Engineer: A phenylalanine lies amid the helices of this binding site, beside an open strand edge. The target is a glycosyl transferase family 1 domain-containing protein from Bacteroidota, possibly just one domain of it.

Target: MIVPLFSGSGIRIKIIEGMALGKAIISTAIGAEGIDYKNGENILIANTPEEFLEAVEKCSESREFCNFIGSNARKLIEEKHNLDLITQKLEKFYKMVLEN

Starting 94-residue minibinder: SKLRRLLLELAELALALGKDDDDDDGDAVVAVEIDYDDGNVPYYIFEFPFNGNVIEIEIEGKDDEELVKKLEKIIEKLEKLLARKRRRRRRRRQ

Predicted starting complex, target first:
């Protein structure tokens, strides 16, 4: 499980869940903050109405593009999930050592 | 086209609603999820925070005409929601 830093009232959880399911995500930069994404590869960043429309059109016009973004998104989350688990285990270990 | 104009208007409303209640000038928190059902018909989920929750709006249609009808209804509801948000903000400033 990724240890998320929540800003924006939980929408980042929804983004991470969607990415893990292989969905194409379009998000404001602030909405995706904390995710180690690459715009145009595993997420689409949009901050204006025109940018959102362009991203929606790209995904609607090409199932292949939508699947490309979504599969890359899933790959990122699977990698980050494992790293977060390792980090949580290390933090618990350091906490025990420092208490002694 | 009418579909493009309504999608642009939806995005404008989602971005306005996705801003912090205390700061209309701030950056918005908005996401859209896009997925394909069993066919070539995509569906969309627009997401933004409101009153400590995440509001999700699902949009799907067989063709442009159906999407336009759904978008018109959704936009009307979001305009009312935005007006309520702005009225609430004014009360806090008093």
């Amino acid at each position: 499980m990724i240890v998320p830093l929540f800003s924006g009232s939980g929408i980042r959880i929804k983004i991470i869940e969607g990415m893990a399911l292989g969905k194409a995500i379009i998000s404001t930069a602030i909405g995706a903050e904390g995710i180690d994404y690459k715009n145009g590869e595993n997420i689409l960043i949009a901050n204006t109405p025109e940018e959102f429309l362009e991203a929606v059109e790209k995904c609607s016009e090409s199932r292949e593009f939508c699947n490309f973004i979504g599969s890359n998104a899933r790959k990122l989350i699977e990698e980050k999930h494992n790293l977060d688990l390792i980090t949580q285990k290390l933090e618990k270990f350091y906490k025990m050592v420092l208490e002694n | 086209s009418k579909l493009r104009r309504l999608l642009l208007e939806l995005a404008e409303l989602a971005l306005a609603l996705g801003k912090d209640d205390d700061d209309d000038d701030g950056d918005a928190v908005v996401a859209v999820e896009i997925d394909y059902d069993d066919g070539n018909v995509p569906y969309y989920i627009f997401e933004f925070p409101f009153n400590g929750n995440v509001i999700e709006i699902e949009i799907e249609g067989k063709d442009d005409e159906e999407l336009v009808k759904k978008l018109e209804k959704i936009i009307e509801k979001l305009e009312k929601l935005l007006a309520r948000k702005r009225r609430r903000r004014r009360r806090r400033r008093q």

Analyst: The binder lays its first helix near target Phe52 and pairs its first strand with that edge. Edits are always to the binder, and the partners we name are the target's. Every structure and binding effect here is computed, with none measured in a laboratory.

Engineer: Round one is p.Leu8Arg with p.Ile34Val. Helix residue Leu8 touches Pro49, Glu50 and Leu53; strand residue Ile34 touches Ile26, Cys59 and Cys66. What happens to affinity?

Analyst: Predicted affinity holds steady, so the parent sequence stays. Arg8 trades packing for a salt bridge with Glu50, perhaps an even exchange. Val34 still reaches both cysteines.

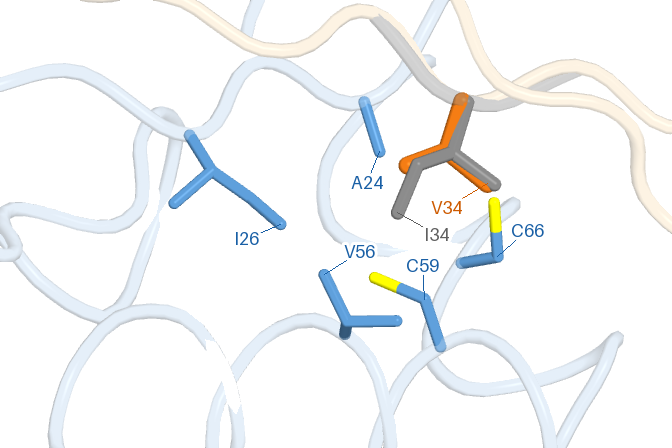
The p.Ile34Val site near target Ile26, Cys59 and Cys66, with the old side chain gray, the new one orange and target residues blue. Throughout, dashed lines are the polar contacts of just the one model drawn; the description keeps to bonds found in a majority of the models.

Engineer: On the first strand, Ala31 meets Ile11, Ile15 and Ser27, while Tyr36 lies against Arg63 and Cys66 and hydrogen-bonds to the backbone of Cys59 and Ser60. Does binding survive p.Ala31Tyr with p.Tyr36Glu intact?

Analyst: No, it is predicted to weaken sharply. The binder shifts, Tyr31 lands on Lys23 and Ile25, and Glu36 only grazes Arg63. Binder Val30 loses its hydrogen bonds to Thr28. Alanine's spot may be too tight for a ring.

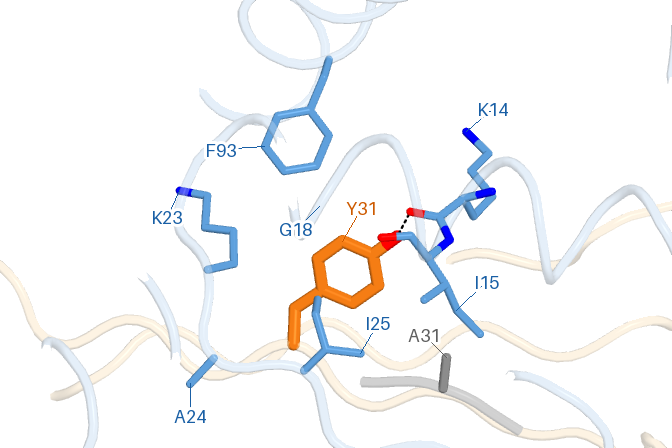
The p.Ala31Tyr site near target Ile15, Lys23 and Ile25, with the old binder laid onto the new pose.

Engineer: In the helix, Ala11 touches Pro49, and Leu15 touches Thr48, Pro49 and Phe52. With p.Ala11Ile and p.Leu15Phe, is binding stronger or weaker?

Analyst: Stronger, as predicted, and this becomes the parent sequence. Ile11 adds Phe52 and Leu53; Phe15 adds Thr28 and Asn47. Together the larger nonpolar side chains probably cover this greasy patch better.

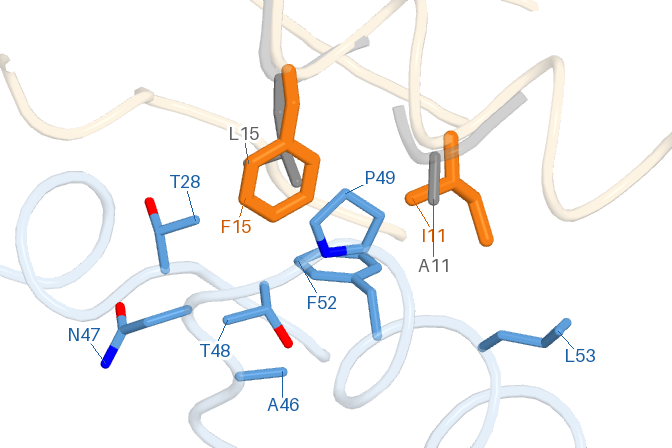
The p.Ala11Ile and p.Leu15Phe sites near target Thr28, Pro49, Phe52 and Leu53.

Engineer: Loop residue Val29 touches Ile11 and Ile30; strand residue Val32 touches Phe52. Does p.Val29Asp with p.Val32Phe hold the target more tightly?

Analyst: Seemingly not; the modelled grip loosens. Asp29 hydrogen-bonds to Ser9 and Gly31, and Phe32 adds Ile26 and Val56, but neighboring packing is lost. Crowding, or a charge beside target Ile11, could be responsible.

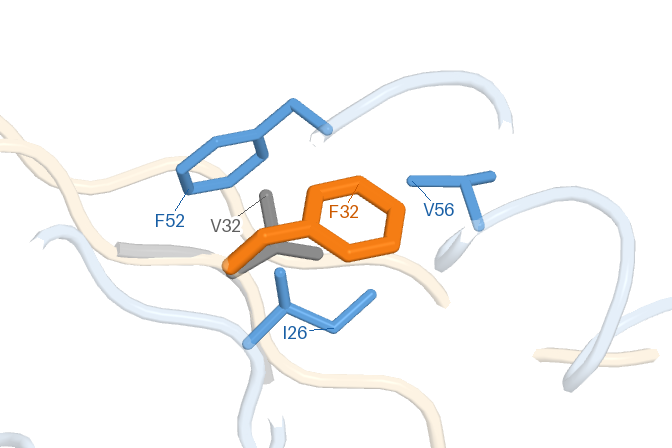
The p.Val32Phe site near target Ile26, Phe52 and Val56.

Engineer: Tyr36 rests by Cys66, and second-strand Asn40 hydrogen-bonds to Arg63. Does p.Tyr36Trp with p.Asn40Glu weaken binding?

Analyst: No, predicted binding looks unaffected, and the parent sequence stays. Trp36 covers similar ground and still bonds to Cys59. Glu40 has no lasting contact, suggesting asparagine's bond is dispensable.

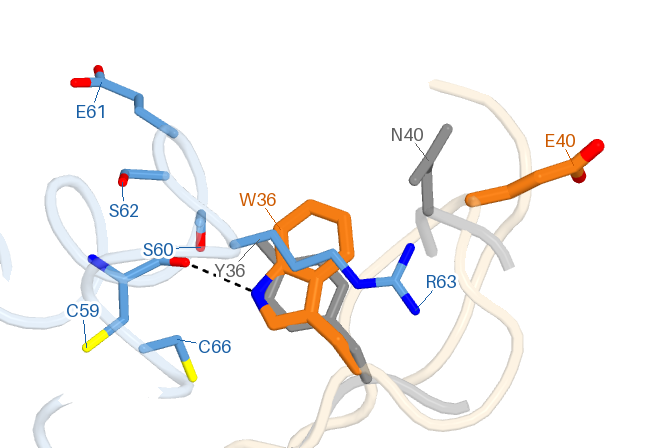
The p.Tyr36Trp and p.Asn40Glu sites near target Cys59, Arg63 and Cys66.

Engineer: Phe15 spans Thr28 to Phe52, and Tyr36 covers Arg63 and Cys66. How does p.Phe15Ser with p.Tyr36Ser rank against the parent sequence?

Analyst: Far below it in predicted binding. Ser15 loses steady contact and Ser36 merely brushes the target. Small polar side chains probably leave both patches uncovered.

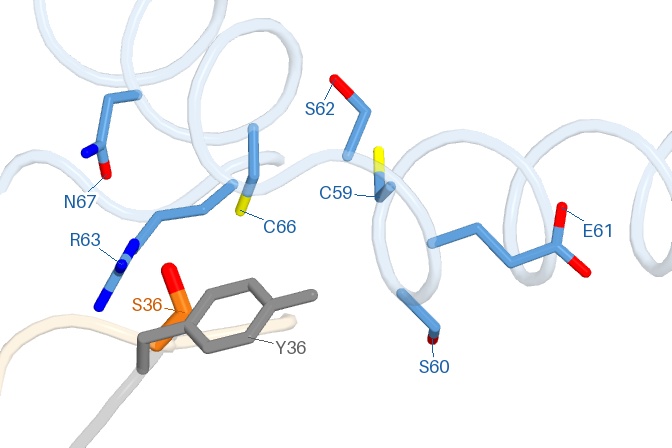
The p.Tyr36Ser site near target Arg63, Cys66 and Asn67.

Engineer: Binder Ile11 and Phe15 both sit on Pro49 and Phe52. What do p.Ile11Pro and p.Phe15Arg do to affinity?

Analyst: They lower predicted affinity greatly, and no reliable pose emerges to show new contacts. Proline tends to break helices, and arginine would bring charge to a nonpolar patch.

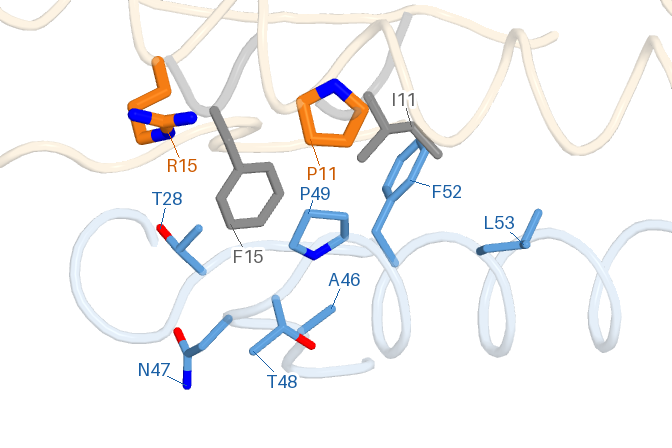
The p.Ile11Pro and p.Phe15Arg sites near target Pro49, Phe52 and Leu53.

Engineer: Tyr36 bonds to Cys59 and Ser60; third-strand Val54 touches Gly10 and Ile11. Does binding survive p.Tyr36Pro with p.Val54Leu?

Analyst: Yes, intact in the prediction, though the edits aren't kept. Pro36 rests against Cys66 and Asn67, and Leu54 against Ile11 and Lys14. Position 36 apparently can manage without an aromatic ring.

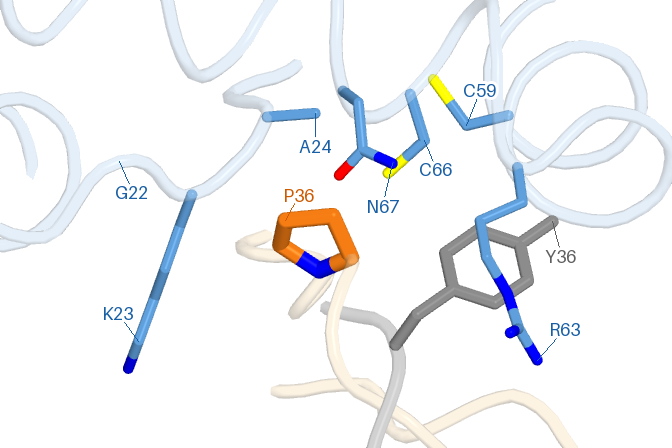
The p.Tyr36Pro site near target Arg63, Cys66 and Asn67.

Engineer: On the first strand, Val30 touches Phe52, while Glu33 touches Ile25 and forms a salt bridge with Lys23. Stronger or weaker with p.Val30Phe and p.Glu33Tyr?

Analyst: Weaker, by prediction. Phe30 keeps valine's contacts. Tyr33 reaches Lys14, Ile15 and Gly18 but gives up the bridge, and other binder residues slip off Ile11 and Lys14. The added bulk may displace them.

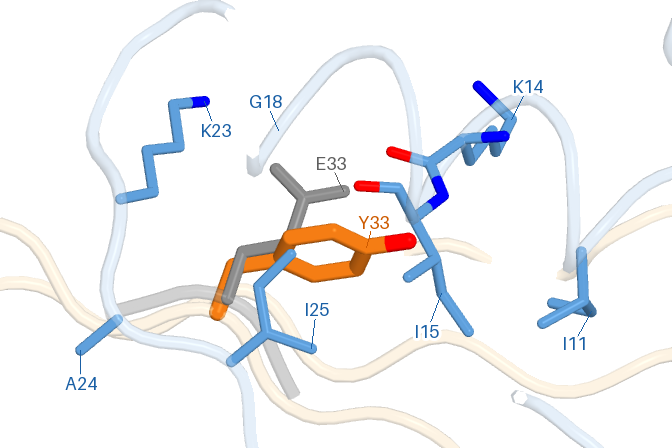
The p.Glu33Tyr site near target Lys14, Ile15, Lys23 and Ile25.

Engineer: Glu33 pairs with Lys23, and Asn40 with Arg63. Does p.Glu33Ile with p.Asn40Trp grip more tightly?

Analyst: Seemingly not; the computed grip loosens. Ile33 still touches Lys23 and Ile25, while Trp40 hardly meets Arg63. Binder Asp35 takes over the salt bridge, but Lys23 may still prefer a polar partner at 33.

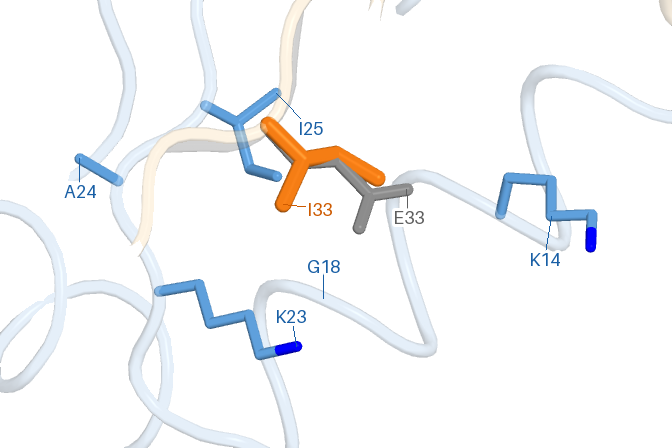
The p.Glu33Ile site near target Lys23 and Ile25.

Engineer: Helix residue Leu7 grazes Leu53, and second-strand Ile45 grazes Lys23. Does p.Leu7Val with p.Ile45Tyr weaken binding?

Analyst: No, modelled binding looks unaffected, so nothing carries forward. Val7 settles against Leu53 and Tyr45 stays marginal. Both positions seem peripheral.

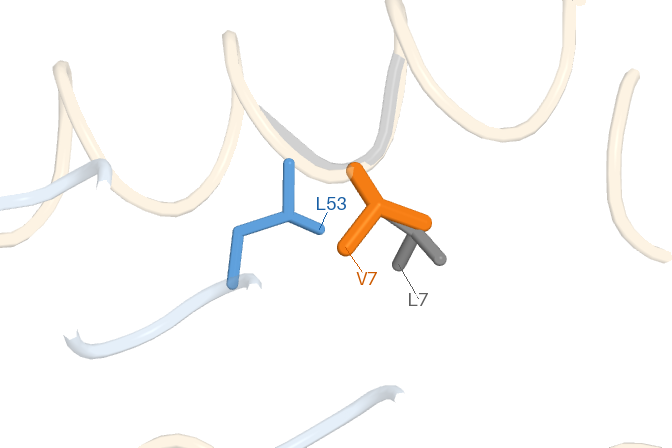
The p.Leu7Val site beside target Leu53.

Engineer: First-strand Asp35 touches Lys23. Second-strand Tyr44 touches Val56 and hydrogen-bonds to Ser60. Where does p.Asp35Glu with p.Tyr44Ile rank?

Analyst: Above the parent sequence in predicted binding, so it takes over. Glu35 still touches Lys23, and Ile44 only skims the target, while binder Val32 gains Ile26 and Val56. Removing the ring may let the first strand seat better, but the contacts don't settle it.

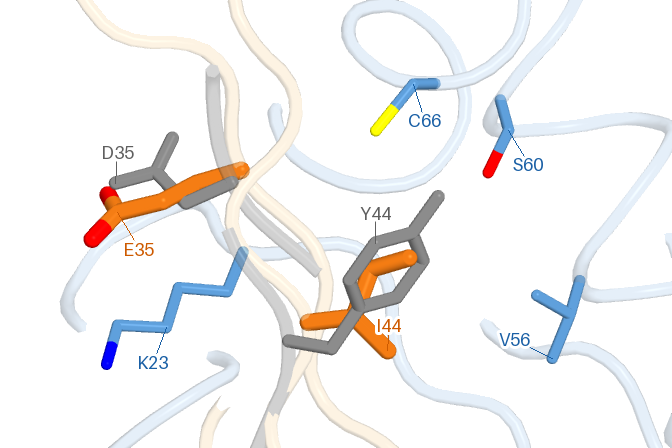
The p.Asp35Glu and p.Tyr44Ile sites near target Lys23, Val56 and Ser60.

Engineer: Ile34 bonds through its backbone to Ala24 and touches Val56, Cys59 and Cys66. The binder's own Pro49 grazes target Ile11. What do p.Ile34Lys and p.Pro49Thr do to affinity?

Analyst: Predicted affinity falls steeply. The binder shifts, Lys34 has no stable contact, and Thr49 remains marginal. Strand pairing at Ala24 and Thr28 goes, probably because that nonpolar pocket rejects a charge.

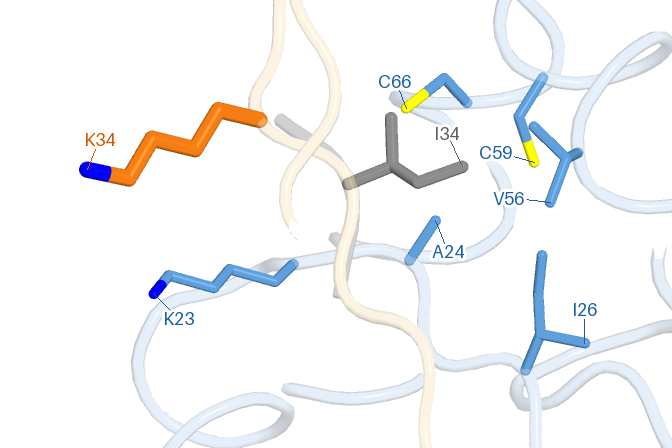
The p.Ile34Lys site near target Ala24, Val56, Cys59 and Cys66.

Engineer: Glu33 bridges to Lys23, and loop residue Gly39 has no regular partner. Does binding survive p.Glu33Gln with p.Gly39Asp?

Analyst: Yes, it is predicted to stay level, and the parent sequence stands. Gln33 hydrogen-bonds to Lys23 and the Lys14 backbone, binder Glu35 picks up the bridge, and Asp39 stays clear. Polarity may suffice at 33.

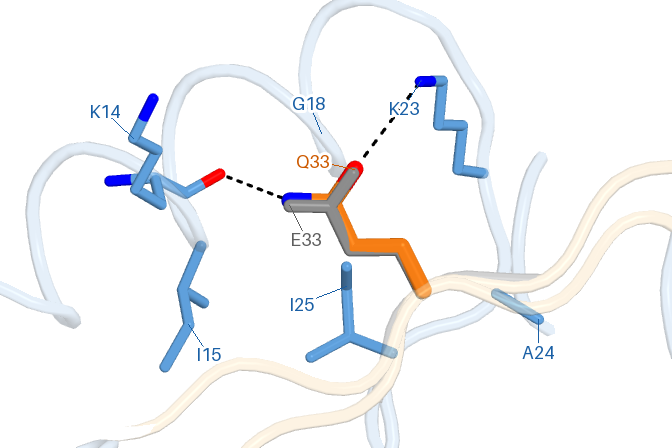
The p.Glu33Gln site near target Lys14, Lys23 and Ile25.

Engineer: Helix residue Arg4 forms a salt bridge with Glu57, as third-strand Glu56 does with Lys14. Stronger or weaker with p.Arg4Lys and p.Glu56Tyr?

Analyst: Weaker, the prediction says. Lys4 keeps its bridge, while Tyr56 loses touch. The missing charge pair is a suspect, though contact between Glu56 and Lys14 also lapses in some level rounds.

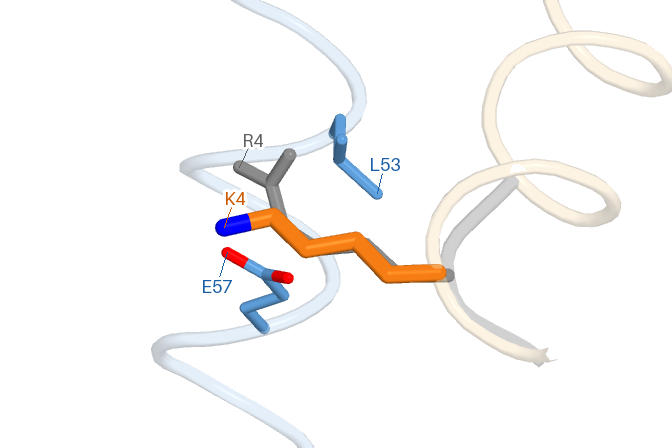
The p.Arg4Lys site near target Leu53 and Glu57.

Engineer: Phe15 covers the patch by Phe52, and Tyr36 the one by Cys66. Does p.Phe15Lys with p.Tyr36His hold on more tightly?

Analyst: Seemingly not; the predicted grip loosens greatly. His36 keeps most of tyrosine's contacts. Lys15 bonds to the Asn47 backbone and touches Pro49 but abandons Phe52, the likelier cost.

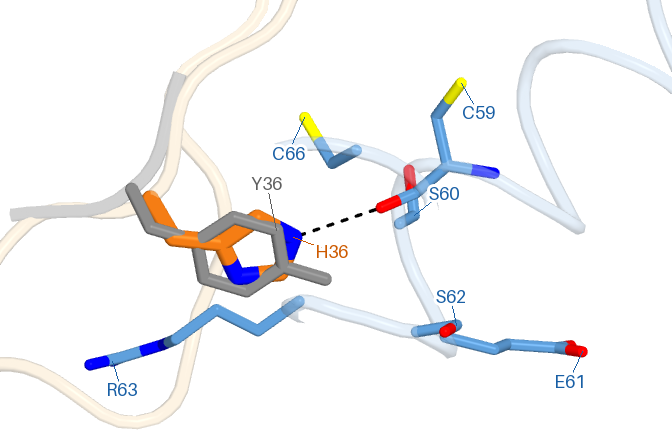
The p.Tyr36His site near target Cys59, Ser60, Arg63 and Cys66.

Engineer: Val30 rests on Phe52, and Ile34 between Val56 and the cysteines. Does p.Val30Tyr with p.Ile34Trp weaken binding?

Analyst: Yes, severely in the model. Tyr30 leaves Phe52 for Thr28, Trp34 adds Ser60, and binder Phe15 loses Thr28. The two large rings probably overfill the space along the paired strand.

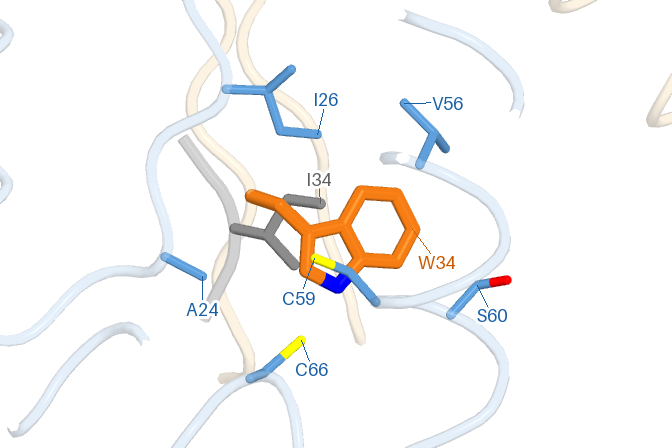
The p.Ile34Trp site near target Val56, Cys59, Ser60 and Cys66.

Engineer: Phe15 reaches Thr28 and Asn47 as well as the Phe52 patch; loop residue Asp20 has no steady partner. How does p.Phe15Ile with p.Asp20Gln rank?

Analyst: Level with the parent sequence in predicted binding, so it isn't adopted. Ile15 keeps Thr48, Pro49 and Phe52, and Gln20 stays away. Nonpolar cover seems to matter more than the ring.

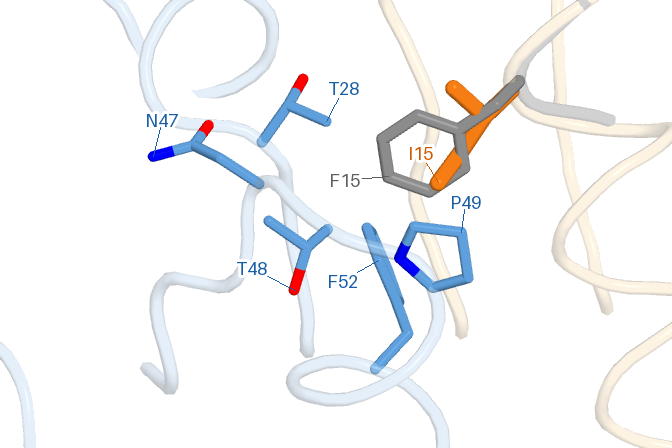
The p.Phe15Ile site near target Thr48, Pro49 and Phe52.

Engineer: Tyr36 bonds to Cys59 and Ser60, and second-strand Glu47 lies against Ile11 and Lys14. What do p.Tyr36Phe and p.Glu47Ser do to affinity?

Analyst: Nothing meaningful is predicted, and the parent sequence stays. Phe36 keeps the packing without the hydrogen bonds, and Ser47 makes little contact. Neither the hydroxyl nor the glutamate appears essential.

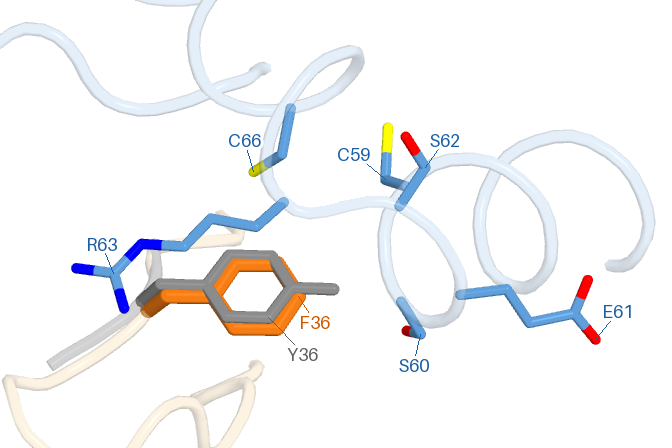
The p.Tyr36Phe site near target Ser60, Ser62, Arg63 and Cys66.

Engineer: Which design comes out best overall?

Analyst: The one carrying p.Ala11Ile, p.Leu15Phe, p.Asp35Glu and p.Tyr44Ile. It is predicted to bind better than the start, with a confidently modelled interface.

Final binder: SKLRRLLLELIELAFALGKDDDDDDGDAVVAVEIEYDDGNVPYIIFEFPFNGNVIEIEIEGKDDEELVKKLEKIIEKLEKLLARKRRRRRRRRQ

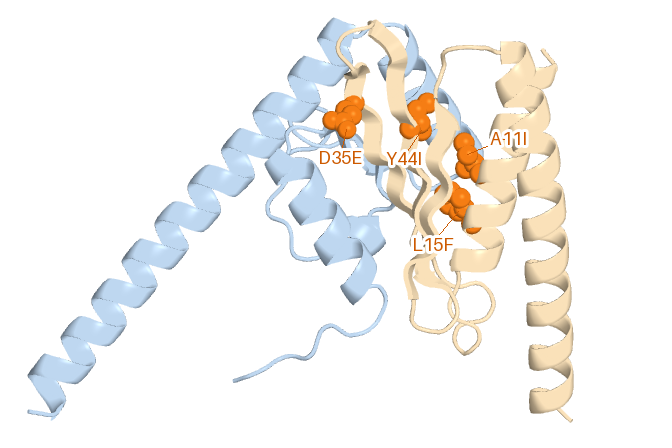
The final complex, with the target pale blue, the binder pale orange and side chains that differ from the start as orange spheres.

Engineer: What does this target want from a binder?

Analyst: The predictions favor sizeable nonpolar side chains at binder positions 11 and 15, covering target Pro49, Phe52 and Leu53. They favor a strand pairing with Ala24, Ile26 and Thr28, with compact nonpolar residues at 30, 31, 32 and 34. Around that core, they favor a polar residue at 33 for Lys23, an aromatic ring or proline at 36 by Cys66, and possibly an acid at 56 for Lys14.

Since edits come in pairs, individual blame is inferred. Still, the predictions argue against proline at 11, polar or charged residues at 15, charge at 34 and bulky rings at positions 30 to 34.